Student: An arginine sits at the heart of this site, between a lysine and another arginine on the same helix. It belongs to an Rrf2 family nitric oxide-sensitive transcriptional repressor from Actinomadura coerulea.

The target sequence is: MHLTQSTDLALRVLMLLGARDERRSAAELAESLRVAPQHMAKIVQRLRRDGFVSTTRGRGGGVVLAGGVTDLPVGEIVRVLEGPGEAVECDSPPCPLRGDCRLRGALRAAQEGFLASLNRVRLRELVADPTGPVLLSLAPPASAGAPSPVEEGL

The starting minibinder is: SGELQRRLEAVRQGIEAFKALADIILEAEAKYKASGDPADRARLKALYYADDRLWDWIYFEMVSLYEEGPTPELQALIKEFFKARSDHIEAELQ

In silico complex, binder last:
């Protein structure tokens, strides 16, 4: 199972904010995760709309985790960020799997197993020492962001 | 090429849809704030999902086009898209 680029990035933002429990600007988040400023701004908007962060405008403003977010199971965070979609899109265009409910059922079960595994961990456990700093020190998925366009402002 | 022009036109149409969706979202946010109605909240969440998918599609299509060779037309679309997103975020935070 593979997270979308935007979900992976959103989760990394939550980990970064949770590791130090500090306000950070969108610019600081973009620099830390080596992501285009415009993409980070969209991720922050997504996180705010989902209730995972609060934002403050102006100089000295920034992004902070919303209350209770560190207590959430990681799989529930992922479920919200990925939305209601199935692993296979059967309704657009004519889905090749519509006539095979066994395969569709097996793929759904695999997705639920993945999320169930993530739900054994809460966000605060993911960001706790030493695991959180180690995970955040790993290179972001550069292939997901297409490094050249990011360096050119995309 | 004909393929390049079709992809650029699709991006242009996507940006116009993104702007229209932004206005619909702002209206839906105001309605939910006034009503507190679960149905209005559900509609708003569906609009947010659509907004996220449309934004990702436009952004990653622009990345793909940029990797094939930036053109003045593509660069103008990128500027327009980022401005539209910035305007939407600013309005949402008001």
């Amino acid at each position: 199972m593979h997270l979308t680029q935007s979900t992976d990035l959103a989760l990394r933002v939550l980990m970064l904010l949770g590791a130090r429990d500090e306000r950070r600007s969108a610019a600081e988040l973009a620099e830390s995760l080596r992501v285009a400023p415009q993409h980070m701004a969209k991720i922050v908007q997504r996180l705010r709309r989902d209730g995972f962060v609060s934002t403050t405008r102006g100089r000295g403003g920034g992004v902070v985790l919303a209350g209770g977010v560190t207590d959430l199971p990681v799989g529930e965070i992922v479920r919200v960020l990925e939305g209601p979609g199935e692993a296979v899109e059967c309704d657009s265009p004519p889905c090749p799997l519509r006539g095979d409910c066994r395969l569709r059922g097996a793929l759904r079960a695999a997705q639920e197993g993945f999320l169930a595994s993530l739900n054994r961990v809460r966000l605060r456990e993911l960001v706790a020492d030493p695991t959180g700093p180690v995970l955040l020190s790993l290179a972001p998925p550069a292939s997901a962001g297409a490094p050249s366009p990011v360096e050119e402002g995309l | 090429s004909g393929e390049l022009q079709r992809r650029l036109e699709a991006v242009r149409q996507g940006i116009e849809a993104f702007k229209a969706l932004a206005d619909i979202i702002l209206e839906a946010e105001a309605k939910y704030k006034a009503s507190g109605d679960p149905a209005d909240r559900a509609r708003l969440k569906a609009l947010y999902y659509a907004d996220d998918r449309l934004w990702d599609w436009i952004y990653f299509e622009m990345v793909s086009l940029y990797e094939e060779g930036p053109t003045p037309e593509l660069q103008a679309l990128i500027k327009e898209f980022f401005k539209a997103r910035s305007d939407h975020i600013e309005a949402e935070l008001q």

How do they meet?

Tutor: The binder's second and third helices face that positive patch, centered on target Arg46, and the target's tail, ending at Leu154. All structures and outcomes here are computed, and none is confirmed by measurement.

Student: What happens with binder Ser64 to Glu, in the second helix?

Tutor: It ranks about level with the start. Neither side chain makes steady contact with the target, so the added charge has no evident partner.

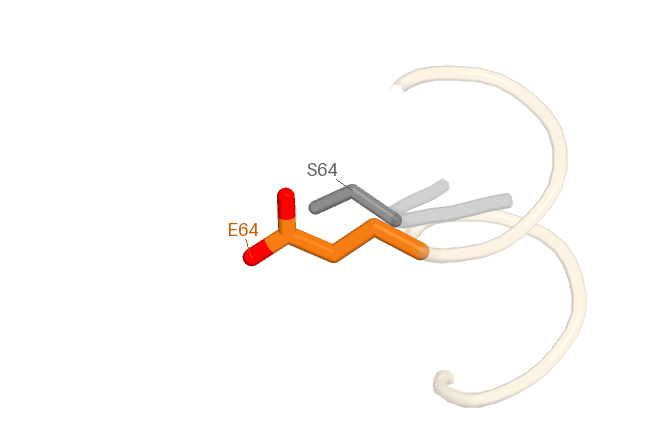
Ser64 to Glu, with no target residue close enough to draw; close-ups show old side chains gray, new ones orange and target residues blue. Throughout, dashed lines are the polar contacts of just the one model drawn; only those that persist from model to model count as bonds in the text.

Student: And Asp52 to Arg, in the same helix?

Tutor: It is far less likely to bind, by the model. The aspartate forms salt bridges with target Lys42, Arg46 and Arg49, whereas the variant has no reliable placement. A positive charge there probably turns attraction into repulsion.

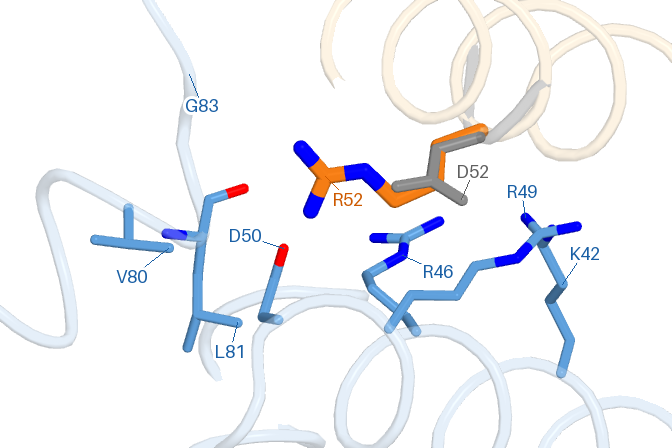
Asp52 to Arg, overlaid on the earlier pose, with target Lys42, Arg46 and Arg49.

Student: What about Tyr59 to Ser, further along?

Tutor: That scores far below the start. Tyrosine rests against target His39 and Leu154 and hydrogen bonds to the leucine's backbone. The variant's position is uncertain, but serine is presumably too small to fill that space.

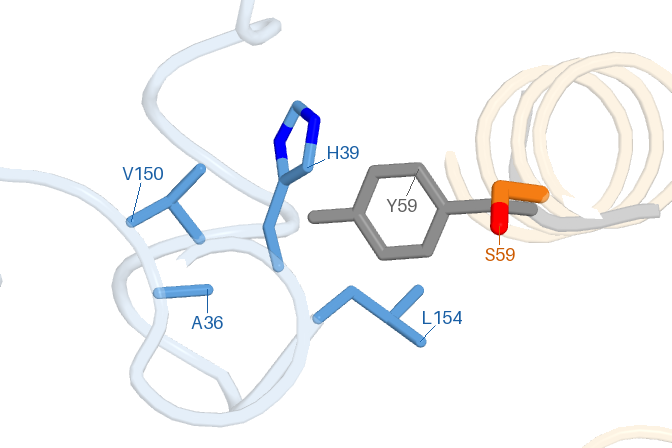
Tyr59 to Ser, overlaid on the earlier pose, with target His39 and Leu154.

Student: A turn later, Val63 to Leu?

Tutor: The ranking hardly moves. Valine touches target Pro149 and Leu154. Leucine keeps only the proline, while binder Tyr66 picks up target Ser148, apparently an even trade.

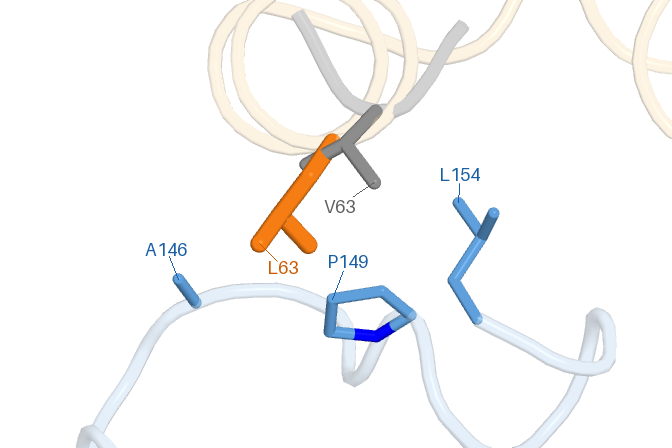
Val63 to Leu, with target Pro149 and Leu154.

Student: Suppose Tyr59 to Met comes with Arg85 to Tyr, in the third helix?

Tutor: The pair scores about the same as the start. Methionine keeps target Leu154 but loses His39 and the hydrogen bond. Where binder Arg85 leans on target Lys42, tyrosine packs and hydrogen bonds with Ala41, Lys42 and Gln45. Other contacts fade, so gains may offset losses.

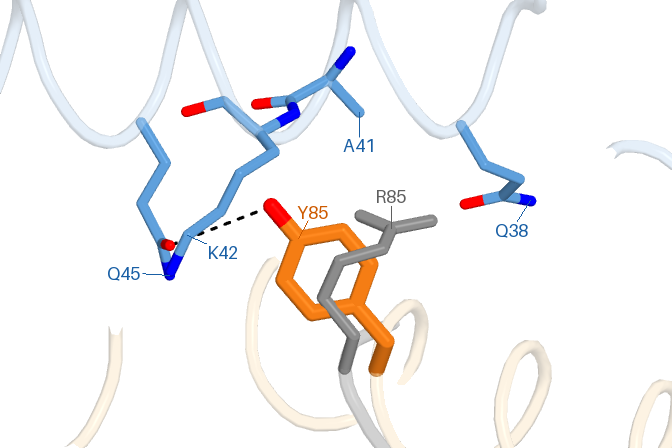
Arg85 to Tyr, with target Ala41, Lys42 and Gln45.

Student: How about Asp52 to Asn with Leu93 to Gln, near the binder's end?

Tutor: This variant ranks lower, with no dependable pose. Asparagine lacks the charge behind the salt bridges, and glutamine replaces a greasy side chain lying against target Arg48 and Arg57. Either could be responsible.

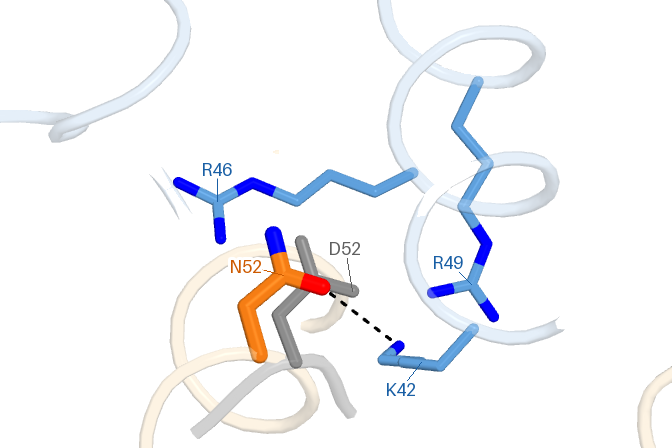
Asp52 to Asn, with target Lys42, Arg46 and Arg49.

Student: And Leu93 to Met alone?

Tutor: It is about as likely to bind, by the model. Methionine keeps target Arg57 and lets go of Arg48, while binder Arg53 gains a hydrogen bond to target Leu81's backbone. Another hydrophobic side chain seems acceptable, but the start remains the working design.

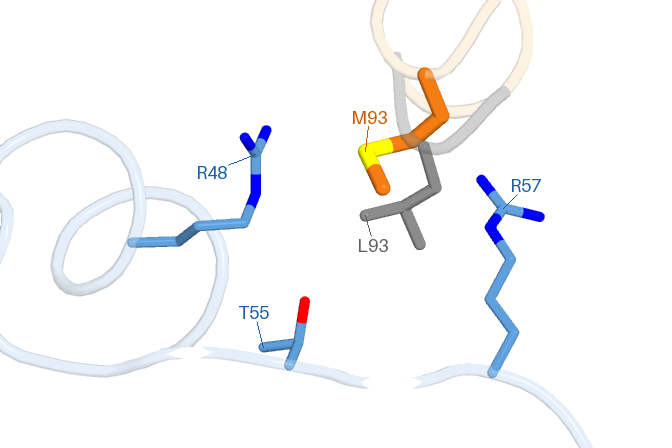
Leu93 to Met, with target Arg48 and Arg57.

Student: What of binder Gln5 to Arg, in the first helix, with Lys45 to Arg, in the second?

Tutor: Together they rank higher and become the working design. Position 5 has no steady target contact before or after. Lys45 has none either, but its replacement forms a salt bridge with target Asp50 and a hydrogen bond to target Arg49's backbone. That plausibly explains the gain, though neither change is tested alone.

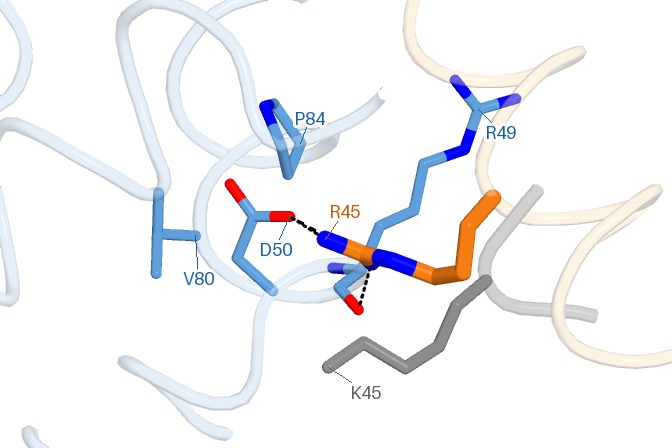
Lys45 to Arg, with target Arg49 and Asp50.

Student: Then binder Arg53 to Trp with Tyr59 to Phe?

Tutor: They score far below the working design, and the model cannot place the variant confidently. Tryptophan removes the arginine that hydrogen bonds to target Glu82's backbone, and phenylalanine removes a hydroxyl near Leu154. The methionine variant manages without that hydroxyl, which casts suspicion on tryptophan without settling it.

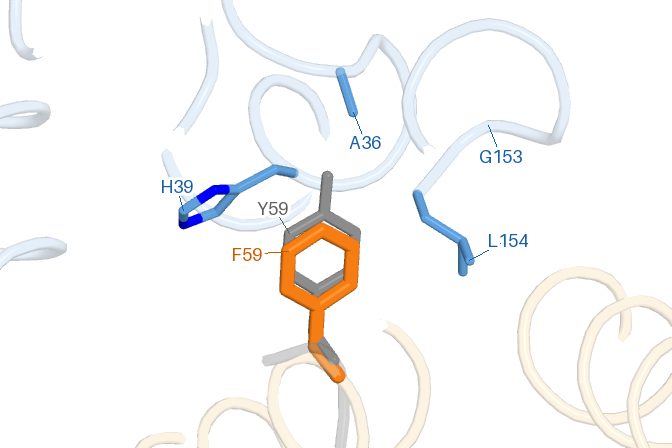
Tyr59 to Phe, with target His39 and Leu154.

Student: What does Trp57 to Tyr do, in the second helix?

Tutor: It makes the design more likely to bind, by the model, and is carried forward. Neither ring steadily touches the target, and binder Ile78 loses target Glu152, so the contacts don't explain the gain.

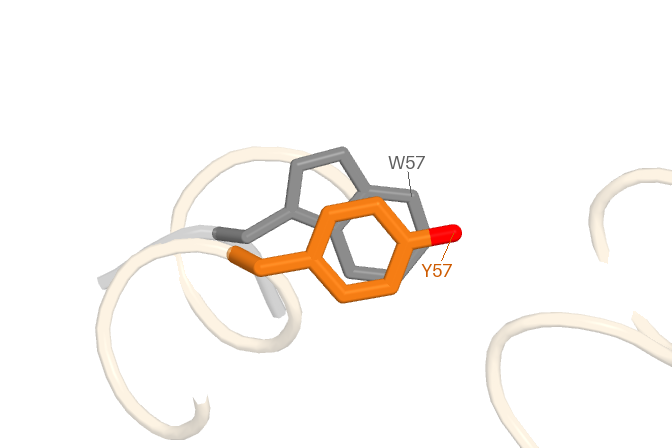
Trp57 to Tyr, with no target residue close enough to draw.

Student: And Val63 to Tyr?

Tutor: It ranks far lower. Valine here sits against target Leu154, while tyrosine instead meets Pro147 and hydrogen bonds to Ser143's backbone. Since leucine is tolerated, the bulkier polar ring may force the tail into a poorer arrangement.

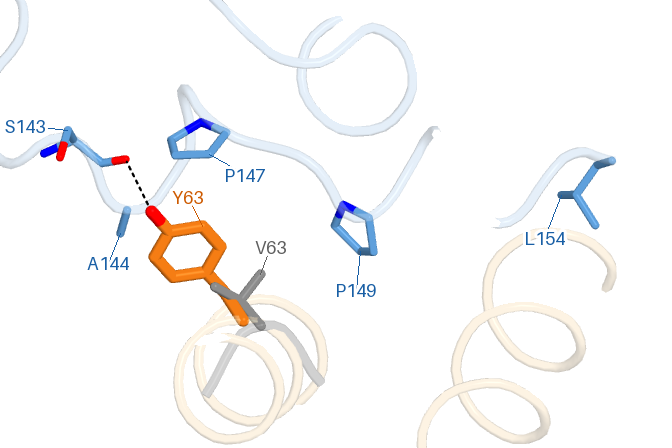
Val63 to Tyr, with target Ser143, Pro147 and Leu154.

Student: What about Arg85 to Ser?

Tutor: It scores far above the working design and takes its place. The arginine at this stage hydrogen bonds to target Gln38. Serine makes no steady contact, and binder Glu92 gains packing against target Gln45. Removing a positive charge near target Lys42 may help, although the earlier tyrosine also removes it, with no net gain alongside Met59.

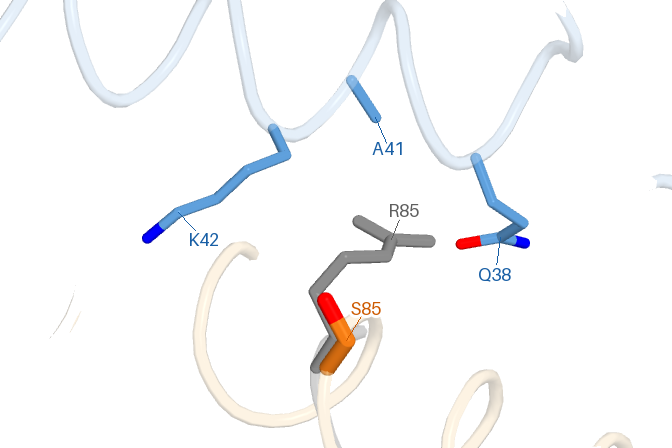
Arg85 to Ser, with target Gln38, Ala41 and Lys42.

Student: Take Phe60 to His with Tyr66 to Ile, both in the second helix.

Tutor: That ranks lower. Phenylalanine packs against target Gln5 and His39, while histidine only grazes Gln5. Tyrosine spans target Ser148, Pro149, Glu152 and Leu154, while isoleucine meets Pro149 and Val150. Binder Tyr59 and Val63 also lose Leu154, suggesting a shifted tail, but the blame cannot be divided.

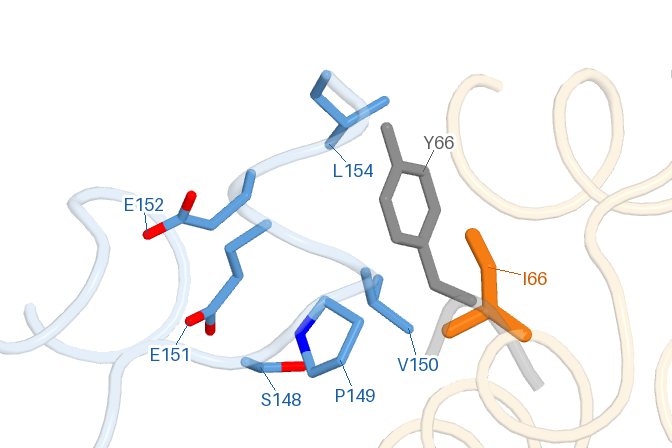
Tyr66 to Ile, with target Ser148, Pro149, Val150, Glu152 and Leu154.

Student: And binder Trp55 to Tyr, in that helix too?

Tutor: The variant is less likely to bind, by the model. Tryptophan covers target Gln38, His39 and Lys42, and tyrosine misses Gln38. Binder Phe60 also loses His39, and Tyr59 and Val63 lose Leu154, so the larger ring may support its neighbors' packing.

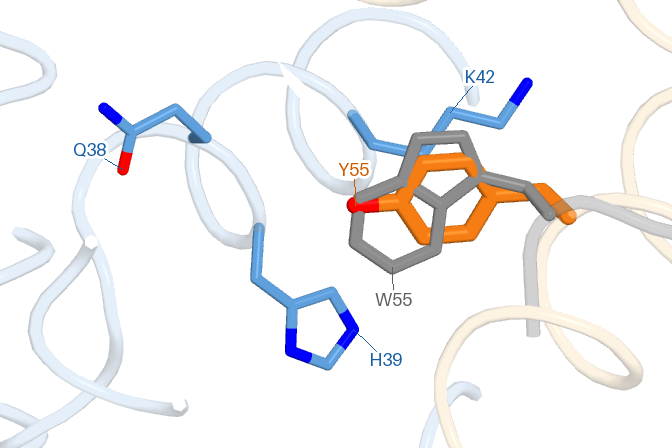
Trp55 to Tyr, with target Gln38, His39 and Lys42.

Student: How does binder Tyr49 to Arg fare, earlier in the helix?

Tutor: It scores below the working design. Tyrosine lies across target Gly83 and Pro84, and arginine retains only Pro84. A flat ring probably suits this loop better. Contacts along the target's tail also rearrange.

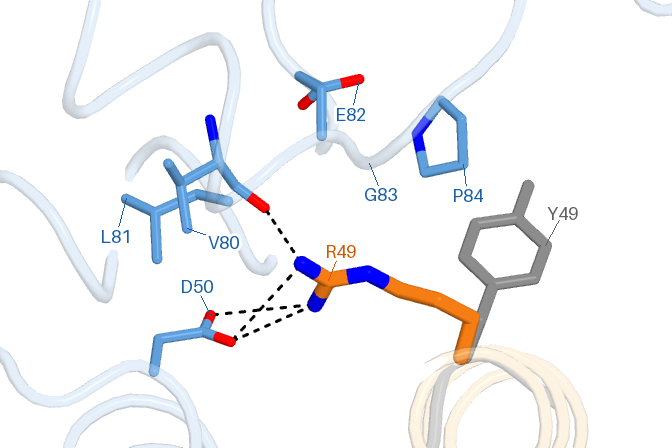
Tyr49 to Arg, with target Gly83 and Pro84.

Student: What about Asp52 to Glu?

Tutor: It ranks about the same and is not kept. Glutamate still packs against target Arg46 and pairs with Arg49, but loses the salt bridges to Lys42 and Arg46. Keeping the negative charge seems to matter more than the exact pairing.

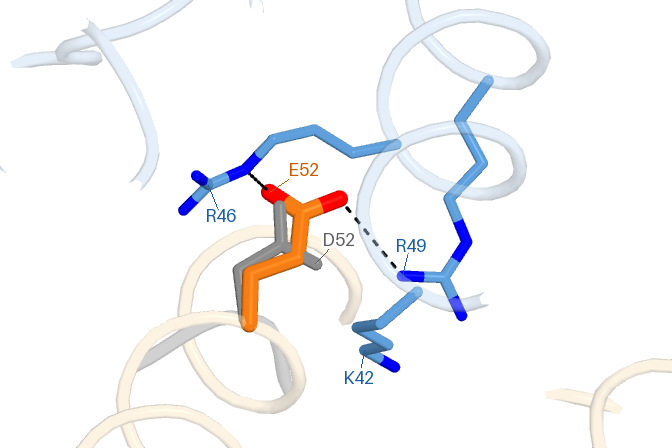
Asp52 to Glu, with target Lys42, Arg46 and Arg49.

Student: And Asp52 to Ser with Leu93 to Tyr?

Tutor: The pair ranks lower. Serine touches target Arg46 but forms no salt bridges, and tyrosine keeps target Arg48 while losing Arg57. Lost charge fits the other position 52 variants, though tyrosine may contribute.

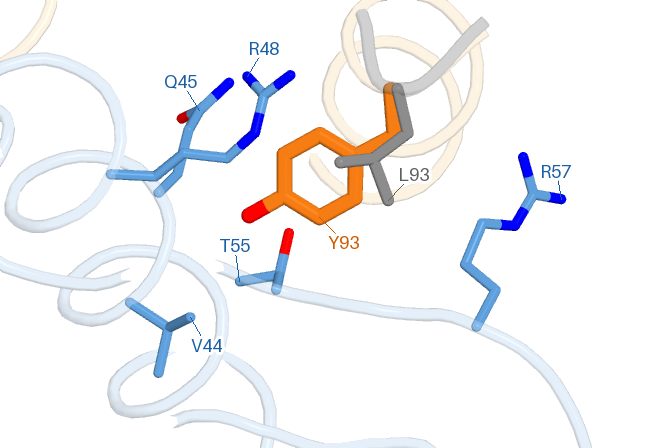
Leu93 to Tyr, with target Arg48 and Arg57.

Student: Which design comes out best overall?

Tutor: The one carrying Gln5 to Arg, Lys45 to Arg, Trp57 to Tyr and Arg85 to Ser. It ranks far higher than the start, with a confidently predicted interface.

Its sequence is: SGELRRRLEAVRQGIEAFKALADIILEAEAKYKASGDPADRARLRALYYADDRLWDYIYFEMVSLYEEGPTPELQALIKEFFKASSDHIEAELQ

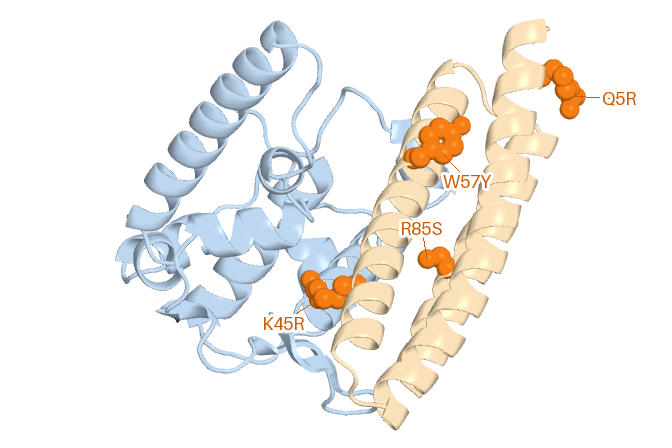
The final complex, with the target pale blue, the binder pale orange and side chains differing from the start as orange spheres.

Student: So what does this target want from a binder?

Tutor: The predictions favor acids facing its positive helix. Binder Asp51, Asp52, Asp56 and Glu92 pair with the patch of target Lys42, Arg46, Arg48 and Arg49, and position 52 accepts either aspartate or glutamate. At the edge, binder Arg45 meets target Asp50, and Leu93 or Met93 rests on target Arg57.

They also favor broad packing: binder Tyr49 on the target's Gly83 and Pro84, Trp55 and Phe60 beside target His39, and Tyr66 along the tail, with a sizable side chain at 59 and valine or leucine at 63. Serine is preferred at 85, and tyrosine at 57 for reasons unknown.

They argue against arginine at binder positions 49 or 52, serine at 59, and tyrosine at 55 or 63. Neutral residues at 52 and tryptophan at 53 also look unfavorable, though that evidence comes only from paired changes.